Mutations in a nanobody against a DUF86 domain-containing protein

Target, a DUF86 domain-containing protein: MQREALKYLYDILAAAEKVQRFVAGSSEDDYLSDELLQSAVERQFEIIGEAIGKLHKIAPDEAERFVDYKKMIAFRNVLIHGYATIDPVIVWGVVESNLNDVLNQAREALSAD

Starting binder, a nanobody (VHH): EVKLVESGGGLVQPGGSLRLSCAASGRVDMMLLVGWYRQTPGKQRDLVAGITLFGKLIYGDSVKGRFTISRDNTKNTVYLQMNSLKPEDTAVYYCAALAIGASQTSVSDYWGQGTQVTVSS

A model of the two together, with the target as the first chain:
């Protein structure tokens, strides 16, 4: 695996692990009322989507192993270009539905020799 | 540009059911949010039900347990199954989509023309 691809996979893993720590113990209602937490989580999904996009350019087979990788890239673009507040329910939905898959895939890709 | 065409509205007795359909000219599985809003005269449009980009279902409090949203990605159609209808559900129902532009550098809001639902004895 190329050195650059390993860098992007580490970036994805590190950002996903931060989201996991940031939301630990939080309910949906806690998240929806906590603007600081919302900003922190949004930033990490921006990093994840950017890193998946960069990985796709140099190692498309690796990037395509991420479930819904196209949606993750599109979501990053929404977060960056939507300078009006995005509805935090939408972001929380990504935490609920996709975070574990991102963590598992990044860990699997980095543990393969 | 996304076009949204609603159908299935009408008059129904209390306790009855209706199914609304929204045919989209774009991919309903690539919209940040797609779903249904409703409006009574003199009031703002309220979210009834929505499906997010990653498939999370959102319901307004007054319709939880009675309404079900779904989508058919092969037909690019979103459905709202409305059961146990009450007079308070009487409104114009709008299909709406928050669509991600082809270049993924913009997000645009699209609305249908609306379909009337009337719940009356």
């Amino acid at each position: 695996m190329q050195r650059e691809a390993l860098k992007y996979l580490y970036d994805i893993l590190a950002a996903a692990e931060k989201v996991q720590r940031f939301v630990a113990g939080s309910s949906e209602d806690d998240y929806l009322s906590d603007e600081l937490l919302q900003s922190a989580v949004e930033r990490q999904f921006e990093i994840i989507g950017e890193a998946i996009g960069k990985l796709h350019k140099i190692a498309p087979d690796e990037a395509e192993r991420f479930v819904d990788y196209k949606k993750m890239i599109a979501f990053r673009n929404v977060l960056i270009h939507g300078y009006a507040t995005i509805d935090p329910v939408i972001v929380w939905g990504v935490v609920e539905s996709n975070l574990n898959d991102v963590l598992n895939q990044a860990r699997e890709a980095l543990s393969a020799d | 540009e996304v076009k949204l065409v609603e159908s299935g509205g009408g008059l129904v007795q209390p306790g009855g059911s209706l199914r609304l359909s929204c045919a989209a000219s774009g991919r309903v599985d690539m919209m940040l949010l797609v779903g249904w809003y409703r409006q009574t005269p003199g009031k703002q449009r309220d979210l009834v039900a929505g499906i997010t980009l990653f498939g999370k279902l959102i319901y307004g409090d007054s319709v939880k347990g009675r309404f079900t949203i779904s989508r058919d990605n092969t037909k690019n159609t979103v459905y709202l199954q409305m059961n146990s209808l009450k007079p308070e559900d009487t409104a114009v129902y709008y299909c709406a989509a928050l669509a991600i532009g082809a270049s993924q550098t913009s997000v645009s809001d699209y609305w249908g023309q609306g379909t009337q639902v009337t719940v009356s004895s």

The site lay mostly on the target's helices. From the binder's CDR1 and CDR2, Leu32, Phe54 and Ile58 covered a nonpolar patch formed by target Met72, Phe75, Val89, Ile90 and Val94. Charged target residues, including Lys71, Glu28 and Glu96, also took part, and CDR3 ran along target Ala74, Asn77, Val78 and His81. Residues are numbered sequentially along each chain, without an antibody scheme. All structures and binding outcomes here were predicted by computer, and none was measured.

Each variant was made from the best design so far, called the template, and compared with it. The first carried Q104H in CDR3, where Gln104 had rested against target Ala74 and Asn77 and formed a hydrogen bond with Asn77. Due to Q104H, the predicted interaction was undermined, and the mutation was dropped. The variant could not be placed reliably on the target, so its contacts were unknown. A rigid histidine ring may have been unable to reach Asn77 as the flexible glutamine amide did.

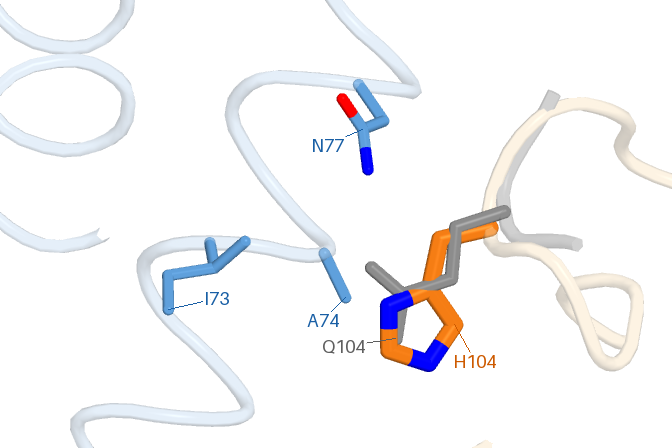
Q104H is shown with target Ile73, Ala74 and Asn77, with the old side chain in gray, the new one in orange and target residues in blue. The close-ups each come from a single predicted structure, whose polar contacts are dashed; the text follows the consensus of the predictions, so the two can differ.

M30F changed a CDR1 methionine that lay against target Lys71. For the M30F variant, predicted binding persisted essentially unchanged, and the template stayed as it was. Phe30 touched target Lys70 as well as Lys71, and binder Ile100 gained contact with target Ala74, while binder Lys56 left target Val89. Binder Arg71 also no longer sat near the like charge of target Lys71. These gains and losses may have roughly cancelled.

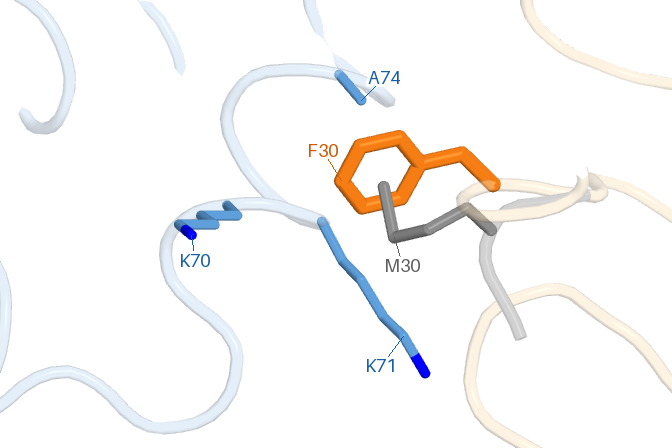
M30F is shown with target Lys70, Lys71 and Ala74.

L53D/Q104H combined the earlier replacement of Gln104, the partner of target Asn77, with a mutation in CDR2. There Leu53 had leaned on target Lys71 and made a backbone hydrogen bond to it. Judged against the template, the pair conferred greatly diminished predicted binding and was discarded. No dependable bound structure emerged. The loss exceeded that of Q104H alone, which suggested that aspartate was a poor substitute for leucine's nonpolar contact, even beside a positive lysine.

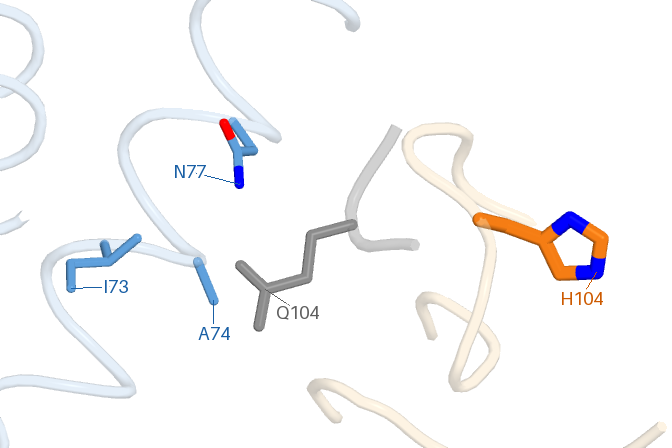
Q104H is shown with target Ile73, Ala74 and Asn77, with the double variant superimposed on the template's pose.

F54D/T105L altered CDR2 and CDR3. Binder Phe54 had sat among target Lys71, Met72, Phe75, Val94 and Asn98, and binder Thr105 had touched target His81. Applied to this binder, the pair was predicted to be highly detrimental to binding and was not kept. The variant's position on the target was uncertain. A carboxylate in a largely nonpolar pocket was a plausible cause, although this variant could not separate the two mutations.

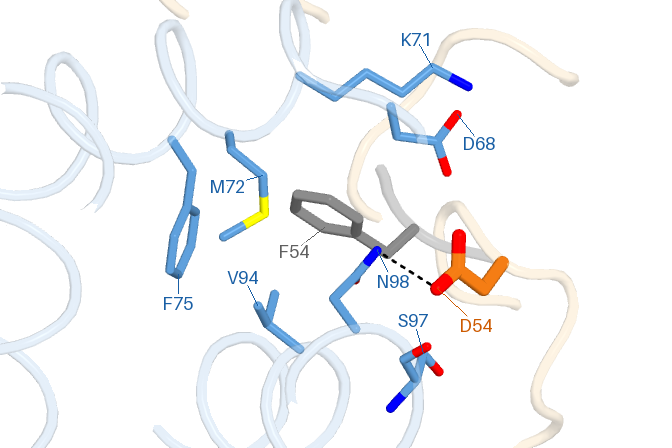
F54D is shown with target Asp68, Lys71, Met72, Phe75, Val94, Ser97 and Asn98.

F54L put leucine in place of the same phenylalanine, next to target Met72, Phe75 and Val94. Under F54L, the predicted affinity moved sharply downward, so Phe54 stayed. The modelled complex was too uncertain for contacts to be read. Since leucine is also hydrophobic, the pocket probably needed the size and flat face of the aromatic ring too.

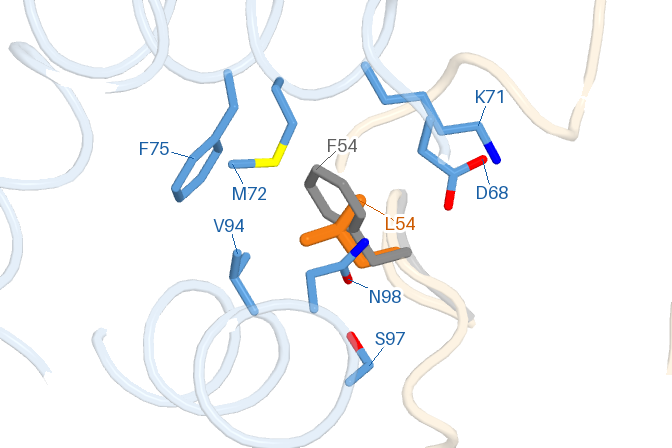
F54L is shown on the template's pose, with target Asp68, Lys71, Met72, Phe75, Val94, Ser97 and Asn98.

D109Q replaced a CDR3 aspartate that had no lasting contact with the target. Due to D109Q, the predicted interaction was strongly reinforced, and this variant became the template. Gln109 made no lasting contact either, so the contacts did not explain the gain. Removing a negative charge might have eased long-range repulsion from the acidic target or changed how CDR3 was held.

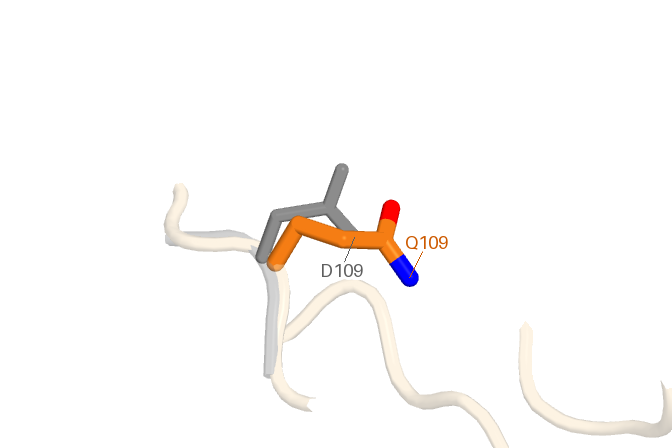
D109Q is shown, with no target residue near enough to be drawn.

I58Y, made on the template carrying Gln109, changed a CDR2 isoleucine that rested on target Val89. For the I58Y variant, binding was predicted to deteriorate severely, and Ile58 was retained. No trustworthy placement was obtained for the tyrosine. Its long ring and polar hydroxyl may have fitted poorly where a compact aliphatic side chain had met the valine.

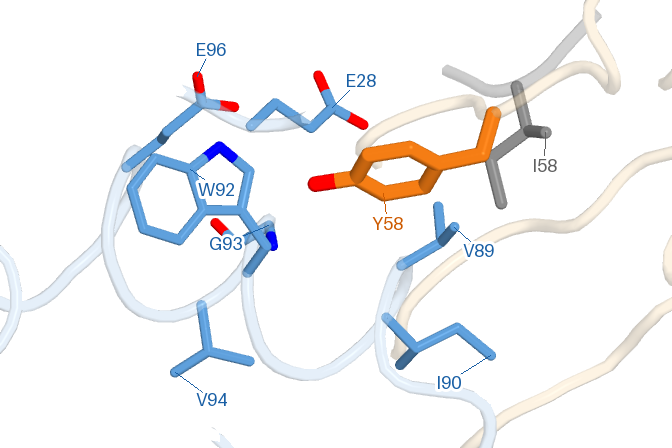
I58Y is shown with target Glu28, Val89, Ile90, Trp92, Gly93, Val94 and Glu96.

M30F was then tried on this template, where Met30 still touched target Lys71. Judged against the template, it conferred diminished predicted binding and was left out. The ring reached target Lys70, Lys71 and Ala74, and binder Leu33 met target Ile90. However, binder Asp29 lost its backbone hydrogen bond to target Lys71, and binder Lys56 lost its salt bridge to target Glu28. Neither bond had been lost in the earlier, neutral M30F variant, so the ring may have shifted the binder at greater cost this time.

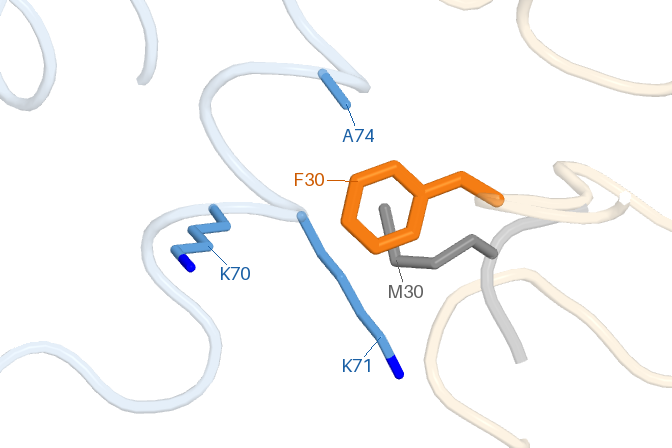
M30F is shown beside target Lys70, Lys71 and Ala74.

T52V exchanged a hydroxyl for a methyl group on a CDR2 threonine that lay against target Ile90. Applied to this binder, T52V was predicted to be detrimental to binding, and Thr52 stayed. Val52 touched target Ile90 and Gly93, and binder Leu32 and Leu33 gained contacts with target Val78 and Ile90, respectively. Meanwhile binder Phe54 parted from target Phe75, and the salt bridge from binder Lys56 to target Glu28 broke. The hydroxyl may have helped to hold CDR2 in shape.

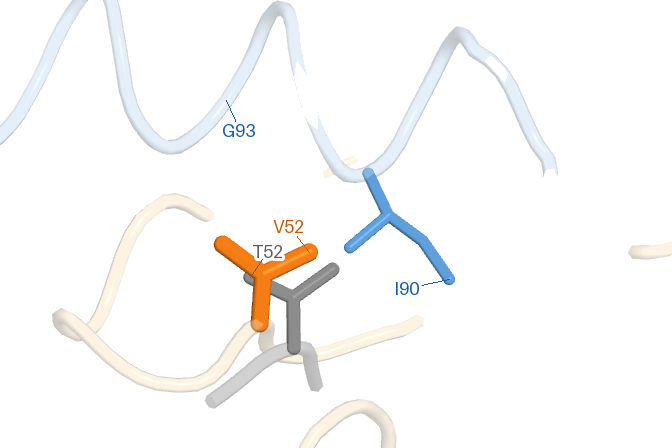
T52V is shown with target Ile90 and Gly93.

D29Y/L98Y introduced tyrosines into CDR1 and CDR3. Binder Asp29 had made a backbone hydrogen bond to target Lys71, whereas binder Leu98 had no consistent partner on the target. Under D29Y/L98Y, the computed affinity fell steeply, and neither mutation was kept. The binding geometry was unresolved. Either bulky ring could have disturbed its loop, and the loss could not be assigned to one of them.

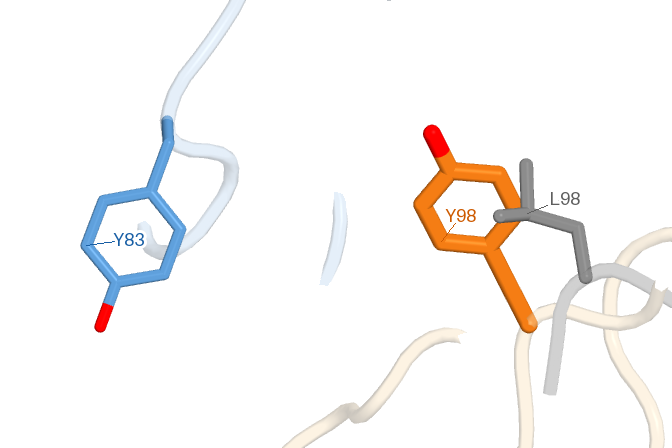
L98Y is shown with target Tyr83.

V34I/K56Y changed Val34, a CDR1 residue without stable target contact, along with Lys56 in CDR2. In the starting design, that lysine had formed salt bridges with target Glu28 and Glu96 and touched target Val89 and Gly93. Due to V34I/K56Y, the modelled interaction was greatly reinforced, and both mutations joined D109Q in the template. Tyr56 hydrogen-bonded to target Glu28 and lay against Glu28, Trp92, Gly93 and Glu96, while Ile34 made no stable contact. Binder Leu32 lost contact with target Ile86, and binder Phe54 with target Phe75. Glycine leaves room on a helix surface for a flat ring, which may have been worth more than exposed salt bridges. Ile34 could also have helped from within the nanobody, so the credit belonged to the pair.

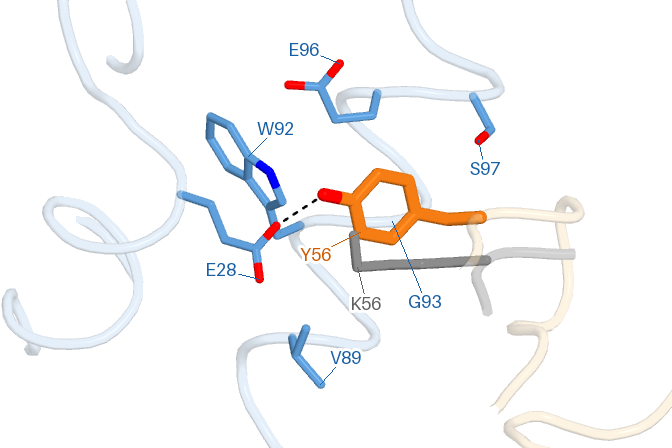
K56Y is shown with target Glu28, Val89, Trp92, Gly93, Glu96 and Ser97.

V107I lengthened a CDR3 valine that touched target Val78. For the V107I variant, binding was expected to remain about the same, and the template kept Val107. Isoleucine met the same target valine and nothing new, so the extra carbon apparently fitted without adding useful contact.

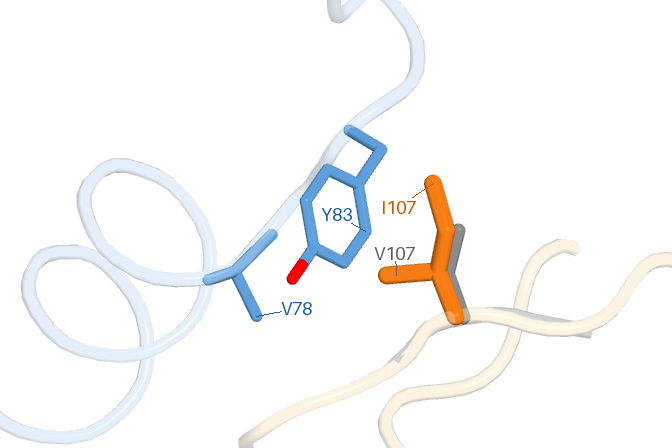
V107I is shown with target Val78 and Tyr83.

F54N returned to binder Phe54, which in this template sat among target Asp68, Lys71, Met72, Val94 and Asn98. Judged against the template, F54N conferred much weaker predicted binding and was rejected. Asn54 hydrogen-bonded to target Asp68 and Asn98 but gave up the contacts with Lys71, Met72 and Val94. Binder Met30, Tyr56 and Gln104 also lost some packing, and binder Asp61 came near the like charge of target Asp29, although binder Leu53 picked up target Val94. The new hydrogen bonds seemingly could not replace a large buried ring, in line with the leucine result.

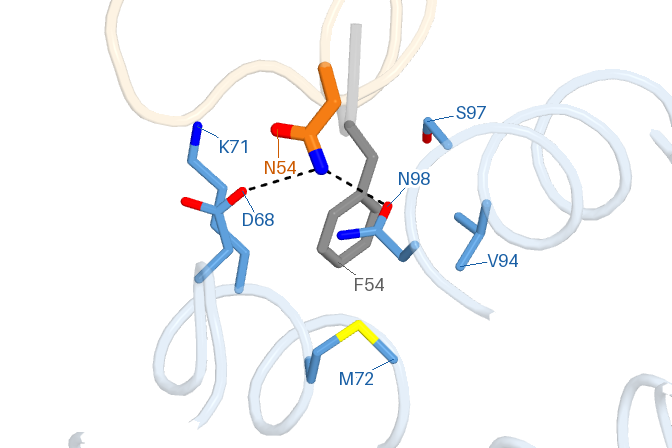
F54N is shown with target Asp68, Lys71, Met72, Val94, Ser97 and Asn98.

L32I moved the branch point of a CDR1 side chain that lay against target Phe75 and Ile90. Applied to this binder, L32I was predicted to be very harmful to binding, so Leu32 remained. Ile32 kept target Ile90 but traded Phe75 for Val78. Binder Met30 lost its packing against target Lys71, as did binder Tyr56 against target Glu28. The two isomers are similarly hydrophobic, so shape and the reach to Phe75 probably made the difference.

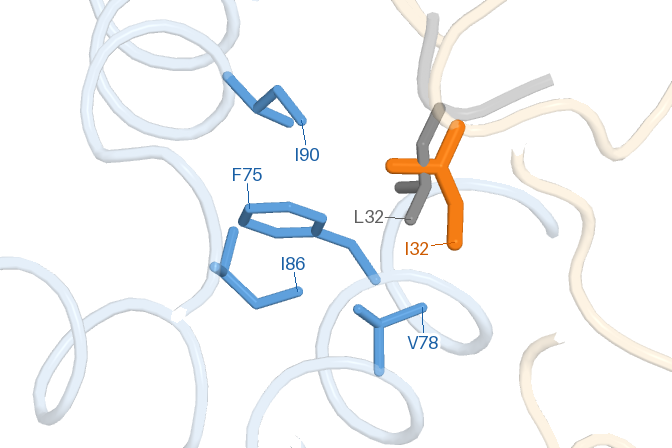
L32I is shown with target Phe75, Val78, Ile86 and Ile90.

Q109R placed a positive charge where binder Gln109 had made no persistent target contact. Under Q109R, the predicted affinity hardly moved, and Gln109 was retained. Arginine found no regular partner either. Because neutral and positive residues fared alike, the earlier gain here probably came from removing aspartate.

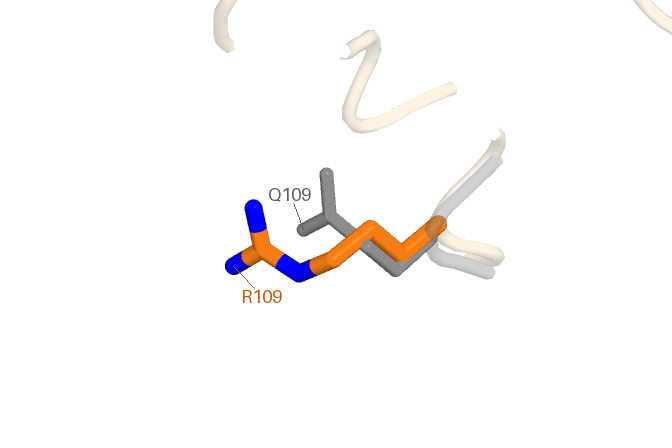
Q109R is shown, with no target residue close enough to appear.

T105L, this time alone, replaced the CDR3 threonine beside target His81. With T105L, the computed interaction was essentially undisturbed, and the template was unchanged. Leu105 rested on the same histidine, suggesting that the hydroxyl was dispensable. Although obtained on a later template, this result pointed to F54D as the main liability in F54D/T105L.

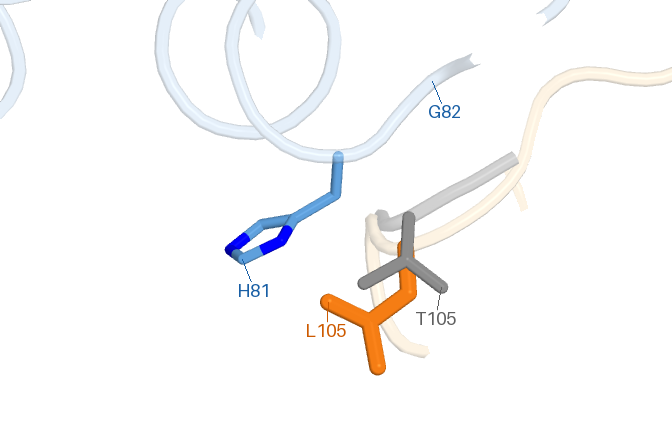
T105L is shown with target His81 and Gly82.

Y56H/I100W changed binder Tyr56, which had hydrogen-bonded to target Glu28 and covered Trp92, Gly93 and Glu96, and binder Ile100 in CDR3, which had touched target Val78. For this variant, predicted binding deteriorated greatly, and the pair was dropped. His56 kept target Gly93 and Glu96 and hydrogen-bonded to the latter, but lost Glu28 and Trp92. Trp100 reached target Ala74 as well as Val78, while binder Gln104 lost Ala74 and its hydrogen bond to Asn77, and binder Leu53 left target Phe75. Histidine may have been too short, or tryptophan may have crowded Gln104, and the two effects were not separated.

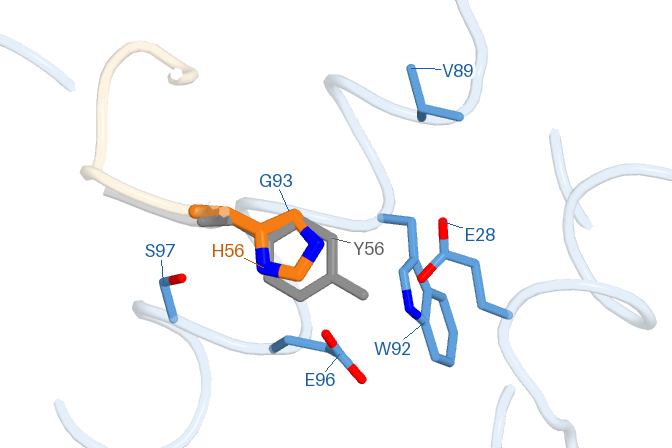
Y56H is shown with target Glu28, Val89, Trp92, Gly93, Glu96 and Ser97.

The best design overall carried V34I/K56Y/D109Q. It was predicted to bind far better than the starting nanobody, and its interface was modelled with confidence.

Final binder: EVKLVESGGGLVQPGGSLRLSCAASGRVDMMLLIGWYRQTPGKQRDLVAGITLFGYLIYGDSVKGRFTISRDNTKNTVYLQMNSLKPEDTAVYYCAALAIGASQTSVSQYWGQGTQVTVSS

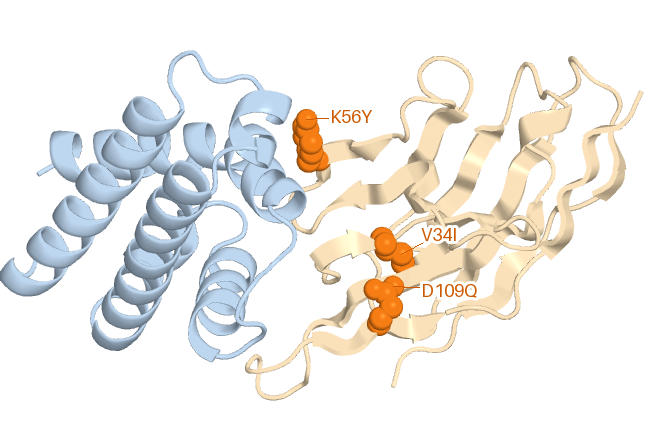
The whole final complex is shown with the target in pale blue, the binder in pale orange and the side chains that differ from the start as orange spheres.

Taken together, the predictions favored a closely fitted nonpolar core, with binder Phe54 against target Met72 and Val94, binder Leu32 against target Phe75 and Ile90, and a compact binder Ile58 on target Val89. Around it they favored binder Gln104 bonded to target Asn77, threonine at binder position 52, and intact backbone hydrogen bonds from binder Asp29 and Leu53 to target Lys71. They also preferred binder Tyr56, together with Ile34, lying over target Gly93 and reaching Glu28, and a neutral or positive residue at binder position 109. Binder positions 105 and 107 tolerated larger aliphatic residues without predicted gain. The changes to avoid, on these predictions, were smaller or polar residues at binder position 54, altered branching at 32, histidine at 104, and aromatic bulk at 58 or, less consistently, at 30.